An isoleucine on an exposed strand, offering both a greasy side chain and a backbone to pair with, sits at the centre of our site. It belongs to an antibiotic biosynthesis monooxygenase from Gammaproteobacteria, and our binder is a nanobody. Every structure here is modelled, and every verdict on binding is a prediction rather than a measurement.

Here is the target: MHYIFEVHIRPGYTPEQYADAWLRASRIIQQAPGAQGTRLHRKIGSPDVLLAIATWESKAARDAMEGEPQRAVQEIIESQAPFVDIHLIGEYEAPEWEVVP

And here is the starting nanobody: QVQLQESGGGLVQAGGSLRLSCAASGFSYPPVYIGWYRQAPGKEREFVAAIIFQLFIKYADSVKGRFTISRDNAKNTVYLQMNSLKPEDTAVYYCAAKENWSPDGPAYWGQGTQVTVSS

Structure prediction before any mutation:
């Protein structure tokens, strides 16, 4: 499953500052059962907008990670909260249809 | 249409308990922030408790140890269990939510439910 959200960086903060915090939190989160990696992308043409795509074995695995949150992750997320807007794009199943080169 | 509907308010003696419910509907996904605020007559609306990103729980210092927020994921309903109530807990209690995270205040508010704690 894919968990997808945008991060909109407010004036006075930088994408690099958020990315540093995101890396620290994500390294802890990715230790949870069923974590399958996560990626953070800049939006083309809007450098203060980032897209996060996290992949999990299942929705149940991701929900279980959220059900037992690490204190360090909570503190990191709270430290960023005043400086960003976060827009959930959605939760998507694993690919049913795929074309590769 | 997003709707938040509170219930469970009423009159209770000091030291008593009440359980508030907030039924949420019209969200495409569970709100990133859902919780409770209260406003006493002549005072500013103040934060009480919230569930953030479906998991992280925060309480105002004045209610820690007495109030418990919880969620029923199947019913998209948030509860506030209020124990050891004091006259200073008397207020209109509002359910509030943010579909997306913002440092600004909640985007959606319920109508409010009156809680009155008599001494």
């Amino acid at each position: 499953m894919h968990y997808i959200f945008e991060v909109h960086i407010r004036p006075g903060y930088t994408p690099e500052q958020y990315a540093d915090a995101w890396l620290r939190a994500s390294r802890i989160i990715q230790q949870a059962p069923g974590a399958q990696g996560t990626r953070l992308h800049r939006k083309i043409g809007s450098p203060d907008v980032l897209l996060a795509i996290a992949t999990w074995e299942s929705k149940a695995a991701r929900d279980a990670m959220e059900g037992e949150p690490q204190r360090a992750v909570q503190e990191i997320i709270e430290s960023q909260a005043p400086f960003v807007d976060i827009h959930l794009i959605g939760e998507y199943e694993a690919p049913e249809w795929e074309v590769v080169p | 249409q997003v709707q938040l509907q509170e219930s469970g308010g009423g009159l209770v003696q000091a030291g008593g308990s009440l359980r508030l419910s907030c039924a949420a509907s019209g969200f495409s996904y569970p709100p990133v922030y859902i919780g409770w605020y209260r406003q006493a007559p002549g005072k500013e609306r103040e934060f009480v408790a919230a569930i953030i990103f479906q998991l992280f729980i925060k309480y105002a210092d004045s209610v820690k140890g007495r109030f418990t927020i919880s969620r029923d994921n199947a019913k998209n309903t948030v509860y506030l269990q209020m124990n050891s109530l004091k006259p200073e807990d008397t207020a209109v209690y509002y359910c509030a939510a943010k579909e997306n995270w913002s440092p600004d205040g909640p985007a959606y508010w319920g109508q409010g439910t009156q809680v009155t704690v008599s001494s």

Numbering is sequential along each chain. In the nanobody's CDR3, Trp101 pairs backbones with that isoleucine, target Ile86, while Asp104 forms a salt bridge with target Arg10. CDR1 rests Tyr29 on target Leu88 and Gly90, and CDR2 reaches a neighbouring helix and loop.

We begin with Phe56Met+Ser102Thr+Pro103Ser, which underperforms the start in silico. It replaces a ring lying against target Pro69, Gln74 and Ile77, a serine hydrogen-bonded to target Arg10 and Asp85, and a proline touching target Arg10 and Pro82. The mutant cannot be placed reliably, so its new contacts are unknown.

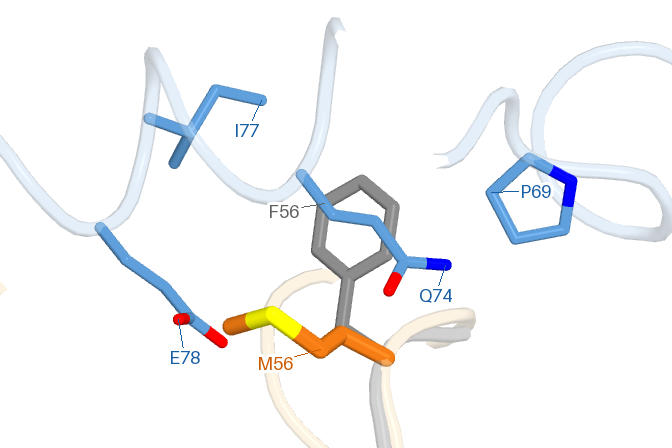
Phe56Met overlaid on the earlier pose, with the old side chain gray, the new one orange, and target Pro69, Gln74 and Ile77 blue. These views use one predicted model apiece and draw its polar contacts as dashes; a bond that most other predictions lack is treated as absent in the text.

Leu55Arg+Ser102Trp is predicted to be deleterious. Leu55 leans on target Glu66, so arginine might seem a natural partner, but no dependable binding arrangement emerges. Crowding from the tryptophan could equally be responsible.

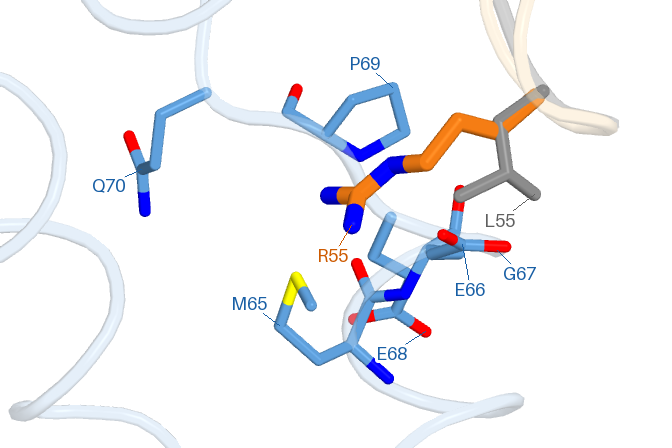
Leu55Arg overlaid on the earlier pose, beside target Met65 through Gln70.

Val32Thr+Gln54Asn outperforms the start in silico and becomes the working design. Position 32 in CDR1 has no stable contact before or after. In CDR2, Gln54 only grazes target Glu66, whereas Asn54 settles against it. The shorter amide may fit better, though the replacements are not tested separately.

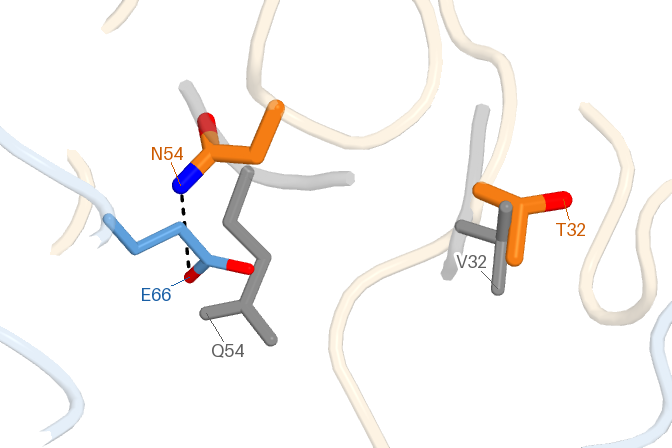
Gln54Asn and Val32Thr with target Glu66.

Asn54Lys+Trp101Phe underperforms the working design by a wide margin in silico. Trp101 nestles against target Ala81, Val84 and Ile86 and hydrogen-bonds to the backbone of the first two. Phenylalanine lacks that donor, and lysine adds length and charge near target Glu66. Without a trustworthy structure, we cannot apportion blame.

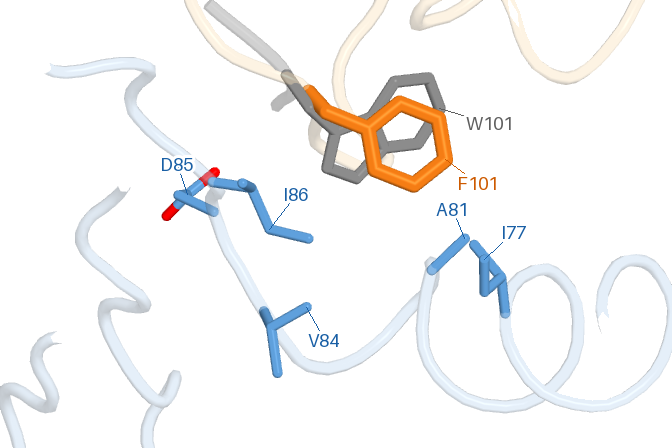
Trp101Phe among target Ile77, Ala81, Val84 and Ile86.

For Asn100Trp+Pro103Val, the prediction is strongly deleterious. Asn100 touches target His87 and hydrogen-bonds to the backbone of target Leu88. A bulky indole there, with the loss of proline's rigidity, may disturb CDR3, although the mutant's placement is uncertain.

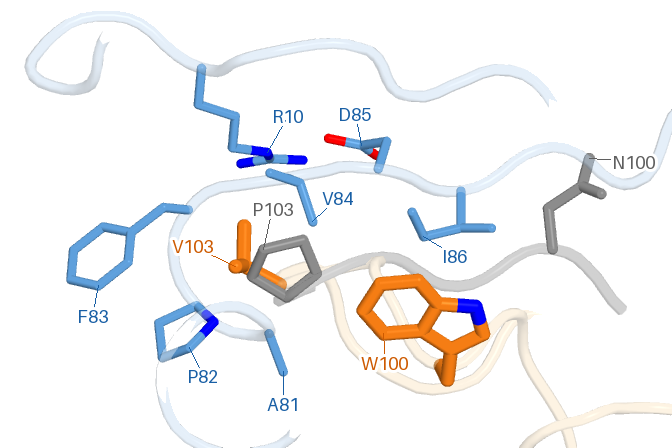
Asn100Trp and Pro103Val overlaid on the earlier pose, with target Arg10 and Ala81 through Ile86.

Pro103Leu+Asp104Asn underperforms severely in silico. Both original residues contact target Arg10, and a neutral asparagine cannot keep the aspartate's salt bridge. That is a plausible cost, but there is no firm model to confirm it.

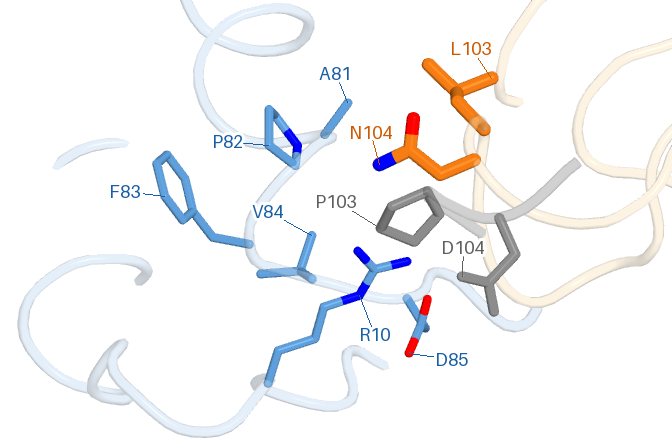
Pro103Leu and Asp104Asn near target Arg10 and Pro82.

Tyr29Trp+Asn100Ser is predicted to be highly deleterious. Tyr29 lies across target Leu88, Gly90 and Glu91, where a larger ring may not fit, and serine may be too short for asparagine's hydrogen bond. The new contacts remain unresolved.

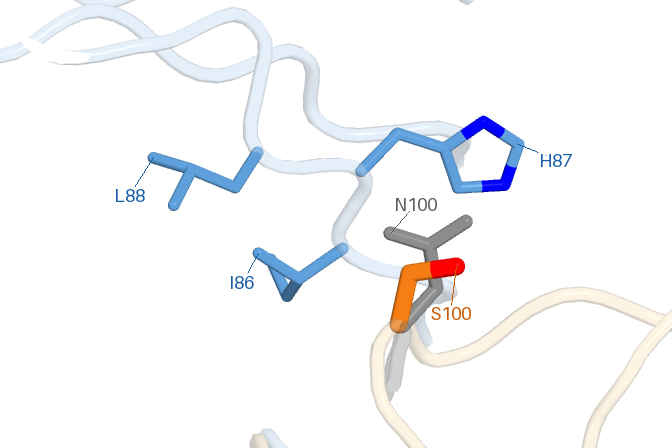
Asn100Ser overlaid on the earlier pose, with target Ile86, His87 and Leu88.

With Asn54Arg+Pro103Tyr, the nanobody greatly underperforms in silico and finds no convincing position. Large side chains replace compact ones against target Glu66, Arg10 and Pro82. Both basic residues tried at 54 have now fared poorly despite the nearby acid, though neither comes alone.

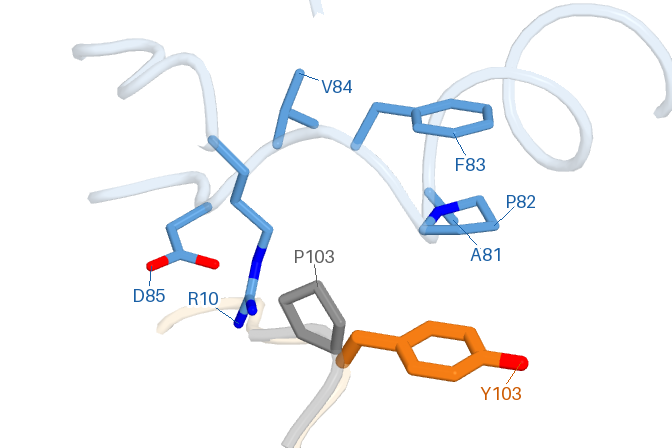
Pro103Tyr beside target Arg10 and Ala81 through Asp85.

Phe53Leu+Trp101Phe is predicted to be beneficial, and both replacements join the working design. The nanobody shifts. Position 53 gives up packing against target Ile77 and Ile86, and its backbone now hydrogen-bonds to target Tyr3. Phe101 loses the indole's hydrogen bonds but keeps the backbone pairing and reaches target Ile77. CDR1 gains contacts with target Leu88 and Ile89, while Tyr29 leaves target Gly90 and Ser102 loses its hydrogen bonds.

The smaller side chains may allow a snugger hydrophobic fit. Notice that Trp101Phe also appeared alongside Asn54Lys, so a poor mutant need not condemn each of its replacements.

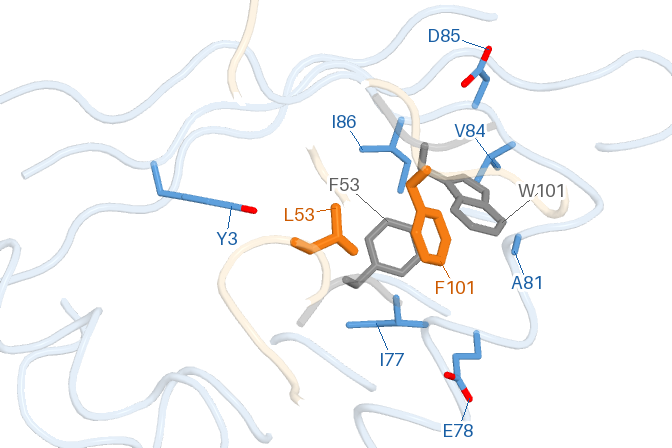
Trp101Phe and Phe53Leu with target Tyr3, Ile77, Ala81 and Ile86.

Pro30Ser+Phe101Met underperforms in silico. Ser30 gains a backbone hydrogen bond with target Leu88, and Met101 bonds through its backbone to target Asp85. However, Met101 loses the pairing with target Ile86 and the packing against Ile77 and Ala81, while binder Asn100 lets go of target His87. A flexible chain may fill this patch less well than a ring.

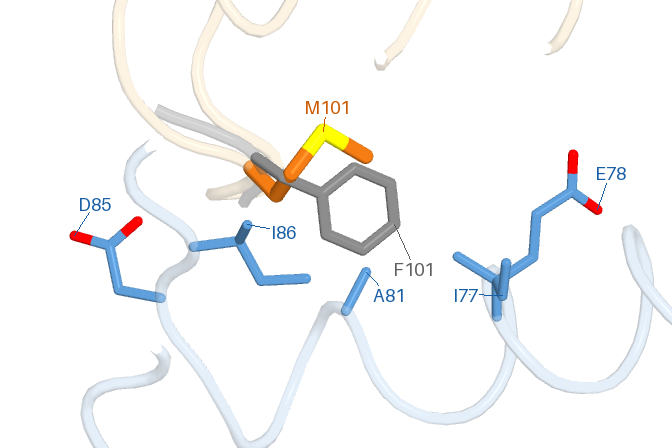
Phe101Met with target Ile77, Ala81, Asp85 and Ile86.

Tyr29Phe+Leu53Phe+Leu55Tyr is predicted to be very deleterious, and yields no credible complex. It removes a hydroxyl near target Ile89, restores the ring at 53, and enlarges Leu55, which touches target Met65 and Pro69 and pairs backbones with Gly67. CDR2 may simply become overcrowded.

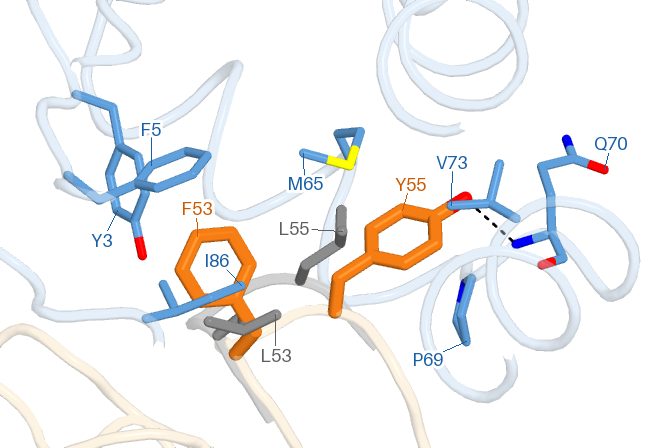
Leu55Tyr and Leu53Phe with target Tyr3, Met65, Pro69 and Ile86.

Leu53Tyr+Phe56Asn+Phe101Tyr underperforms heavily in silico. It adds bulk near target Tyr3, puts a hydroxyl on the ring at 101, and trades the ring against target Ile77 and Gln74 at 56 for a small amide. Lost hydrophobic contact is a reasonable guess, since the mutant's geometry is unsettled.

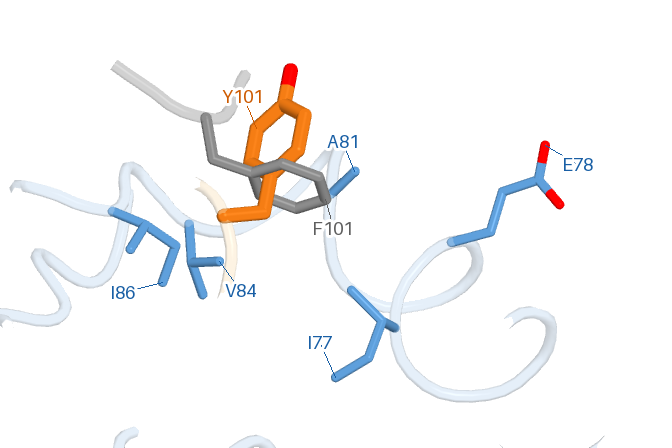
Phe101Tyr with target Ile77, Ala81 and Ile86.

Ser28Thr+Asn100Phe+Pro103Ala outperforms the working design in silico, and all three are carried forward. Phe100 gives up asparagine's hydrogen bonds to target Asp85 and His87 but lies against the histidine, a suitable partner for an aromatic ring. Ala103 has the backbone NH that proline lacks, and gains a backbone hydrogen bond with target Ala81. Position 28 makes no lasting contact either way, so CDR3 is the likelier source of the gain.

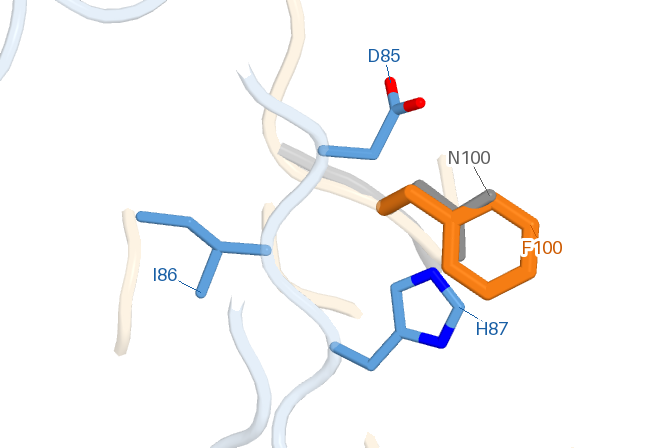
Asn100Phe beside target Asp85, Ile86 and His87.

Leu53Lys+Phe100Trp is predicted to be sharply deleterious. Lysine may bury a charge near target Tyr3, and tryptophan may be too large beside target His87. Both are inferences, because the mutant has no well-defined placement.

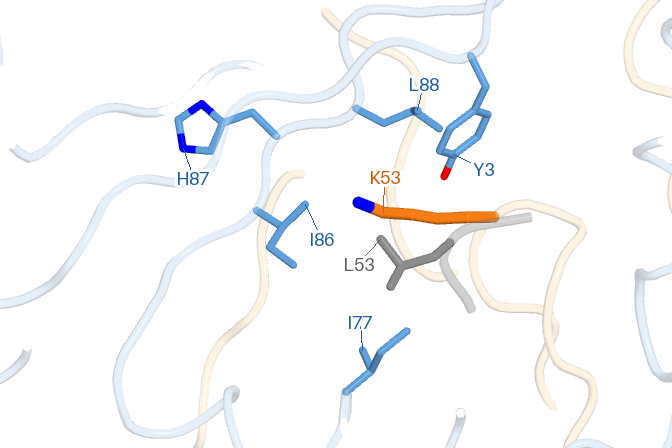
Leu53Lys overlaid on the earlier pose, with target Tyr3, Ile77, Ile86 and Leu88.

Tyr29Asn+Asp104Ile markedly underperforms in silico, with no reliable structure. By now Asp104 only brushes target Arg10, whereas Tyr29 rests on target Ile89. Losing the ring may matter, as may leaving an isoleucine exposed to water.

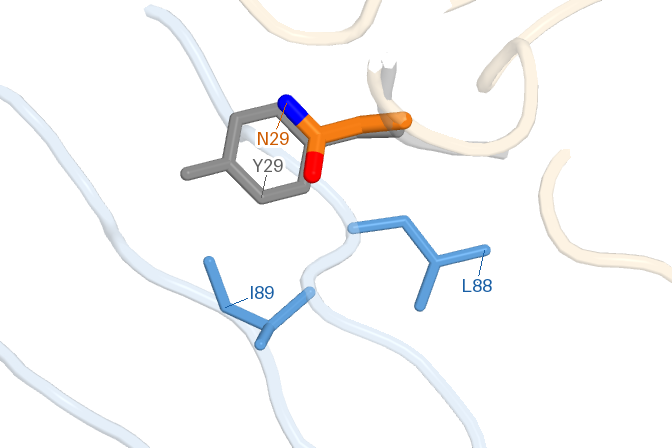
Tyr29Asn overlaid on the earlier pose, beside target Leu88 and Ile89.

The prediction for Glu99Gln+Ser102Arg is strongly deleterious. Both original residues merely skim the target, and Gln99 makes no persistent contact. Arg102 reaches a different patch, forming a salt bridge with target Glu75 and hydrogen bonds with target Gln74 and Glu78, while approaching the like charge of target Arg71. These attractive-looking bonds may signal a displaced CDR3.

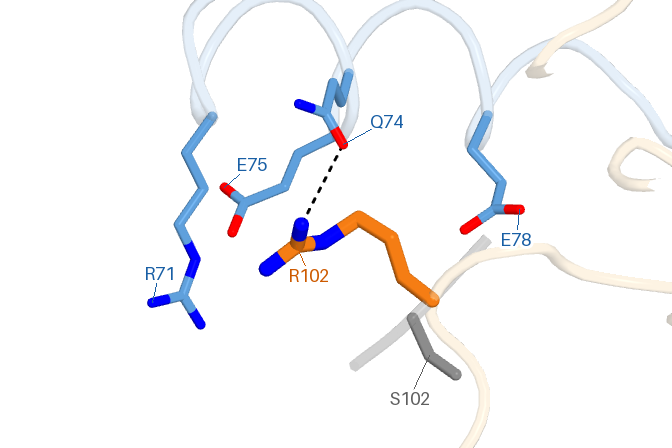
Ser102Arg with the old binder overlaid on the new pose, among target Arg71, Gln74, Glu75 and Glu78.

Tyr29Leu+Ser102Tyr underperforms substantially in silico. The ring against target Ile89 disappears, and a large one arrives where serine sits close to target Val84 and Asp85. Crowding is possible, but the model is too uncertain to show it.

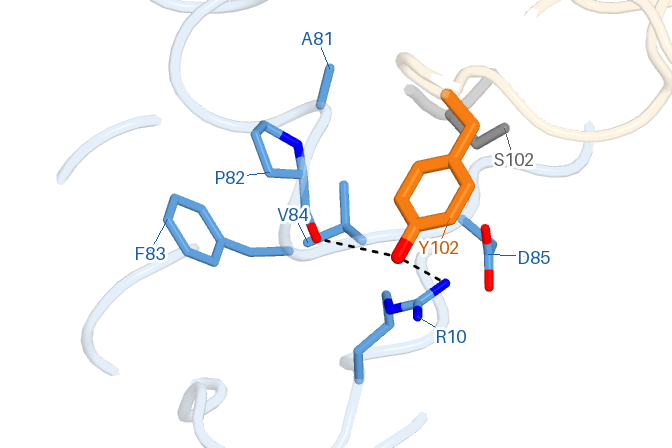
Ser102Tyr near target Arg10, Ala81, Val84 and Asp85.

Asn54Gly+Phe100Thr+Phe101Tyr is predicted to be deleterious. Gly54 retains a backbone hydrogen bond to target Arg62, Thr100 adds a hydrogen bond to target His87, and Tyr101 keeps phenylalanine's contacts, so the local picture explains little. The cost may lie elsewhere. Although Leu53 gains a bond to target Arg62, Leu55 loses its pairing with target Gly67, and the nanobody's own Arg71 loses a salt bridge with target Asp63.

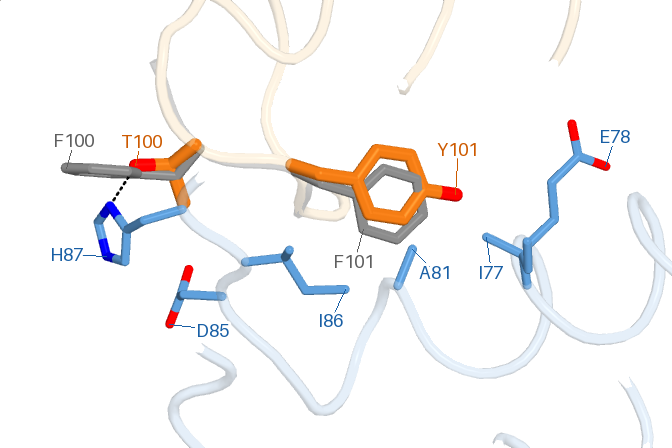
Phe101Tyr and Phe100Thr with target Ile77, Ala81, Asp85, Ile86 and His87.

The best design overall carries Ser28Thr+Val32Thr+Phe53Leu+Gln54Asn+Asn100Phe+Trp101Phe+Pro103Ala and far outperforms the start in silico.

Here is its sequence: QVQLQESGGGLVQAGGSLRLSCAASGFTYPPTYIGWYRQAPGKEREFVAAIILNLFIKYADSVKGRFTISRDNAKNTVYLQMNSLKPEDTAVYYCAAKEFFSADGPAYWGQGTQVTVSS

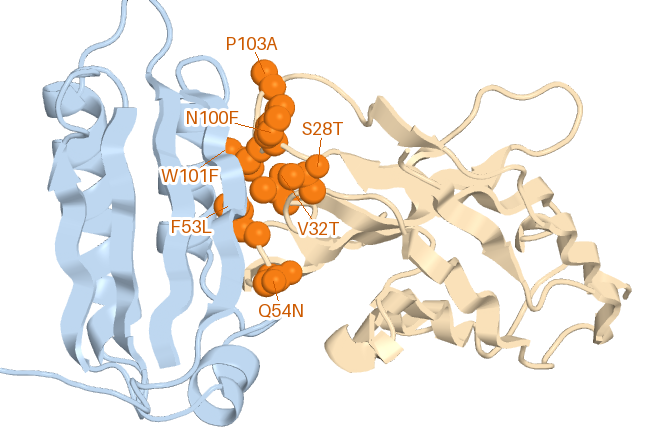
The final complex, with the target pale blue, the nanobody pale orange, and side chains that differ from the start as orange spheres.

So what does this target want? The predictions favor hydrophobic packing secured by backbone hydrogen bonds. In CDR3, that means phenylalanine at 101 against target Ile77, Ala81 and Ile86, phenylalanine at 100 on target His87, a small residue at 102, and alanine at 103 pairing with target Ala81. In CDR1, Tyr29, Pro30 and Thr32 cover target Leu88 and Ile89. In CDR2, they favor leucines at 53 and 55 and asparagine at 54, whose backbones bond to target Tyr3, Gly67 and Arg62 respectively, with Phe56 against the helix bearing target Ile77. Binder Lys58 and Arg71 supply positive charge for target Glu78, Asp63 and Glu66.

The predictions disfavor mutants with basic residues at binder positions 53 to 55, tryptophan at 100, methionine or tyrosine at 101, bulk at 102 or 103, or the loss of Tyr29 or Phe56. Because every replacement comes with others, these preferences are best read as applying to combinations.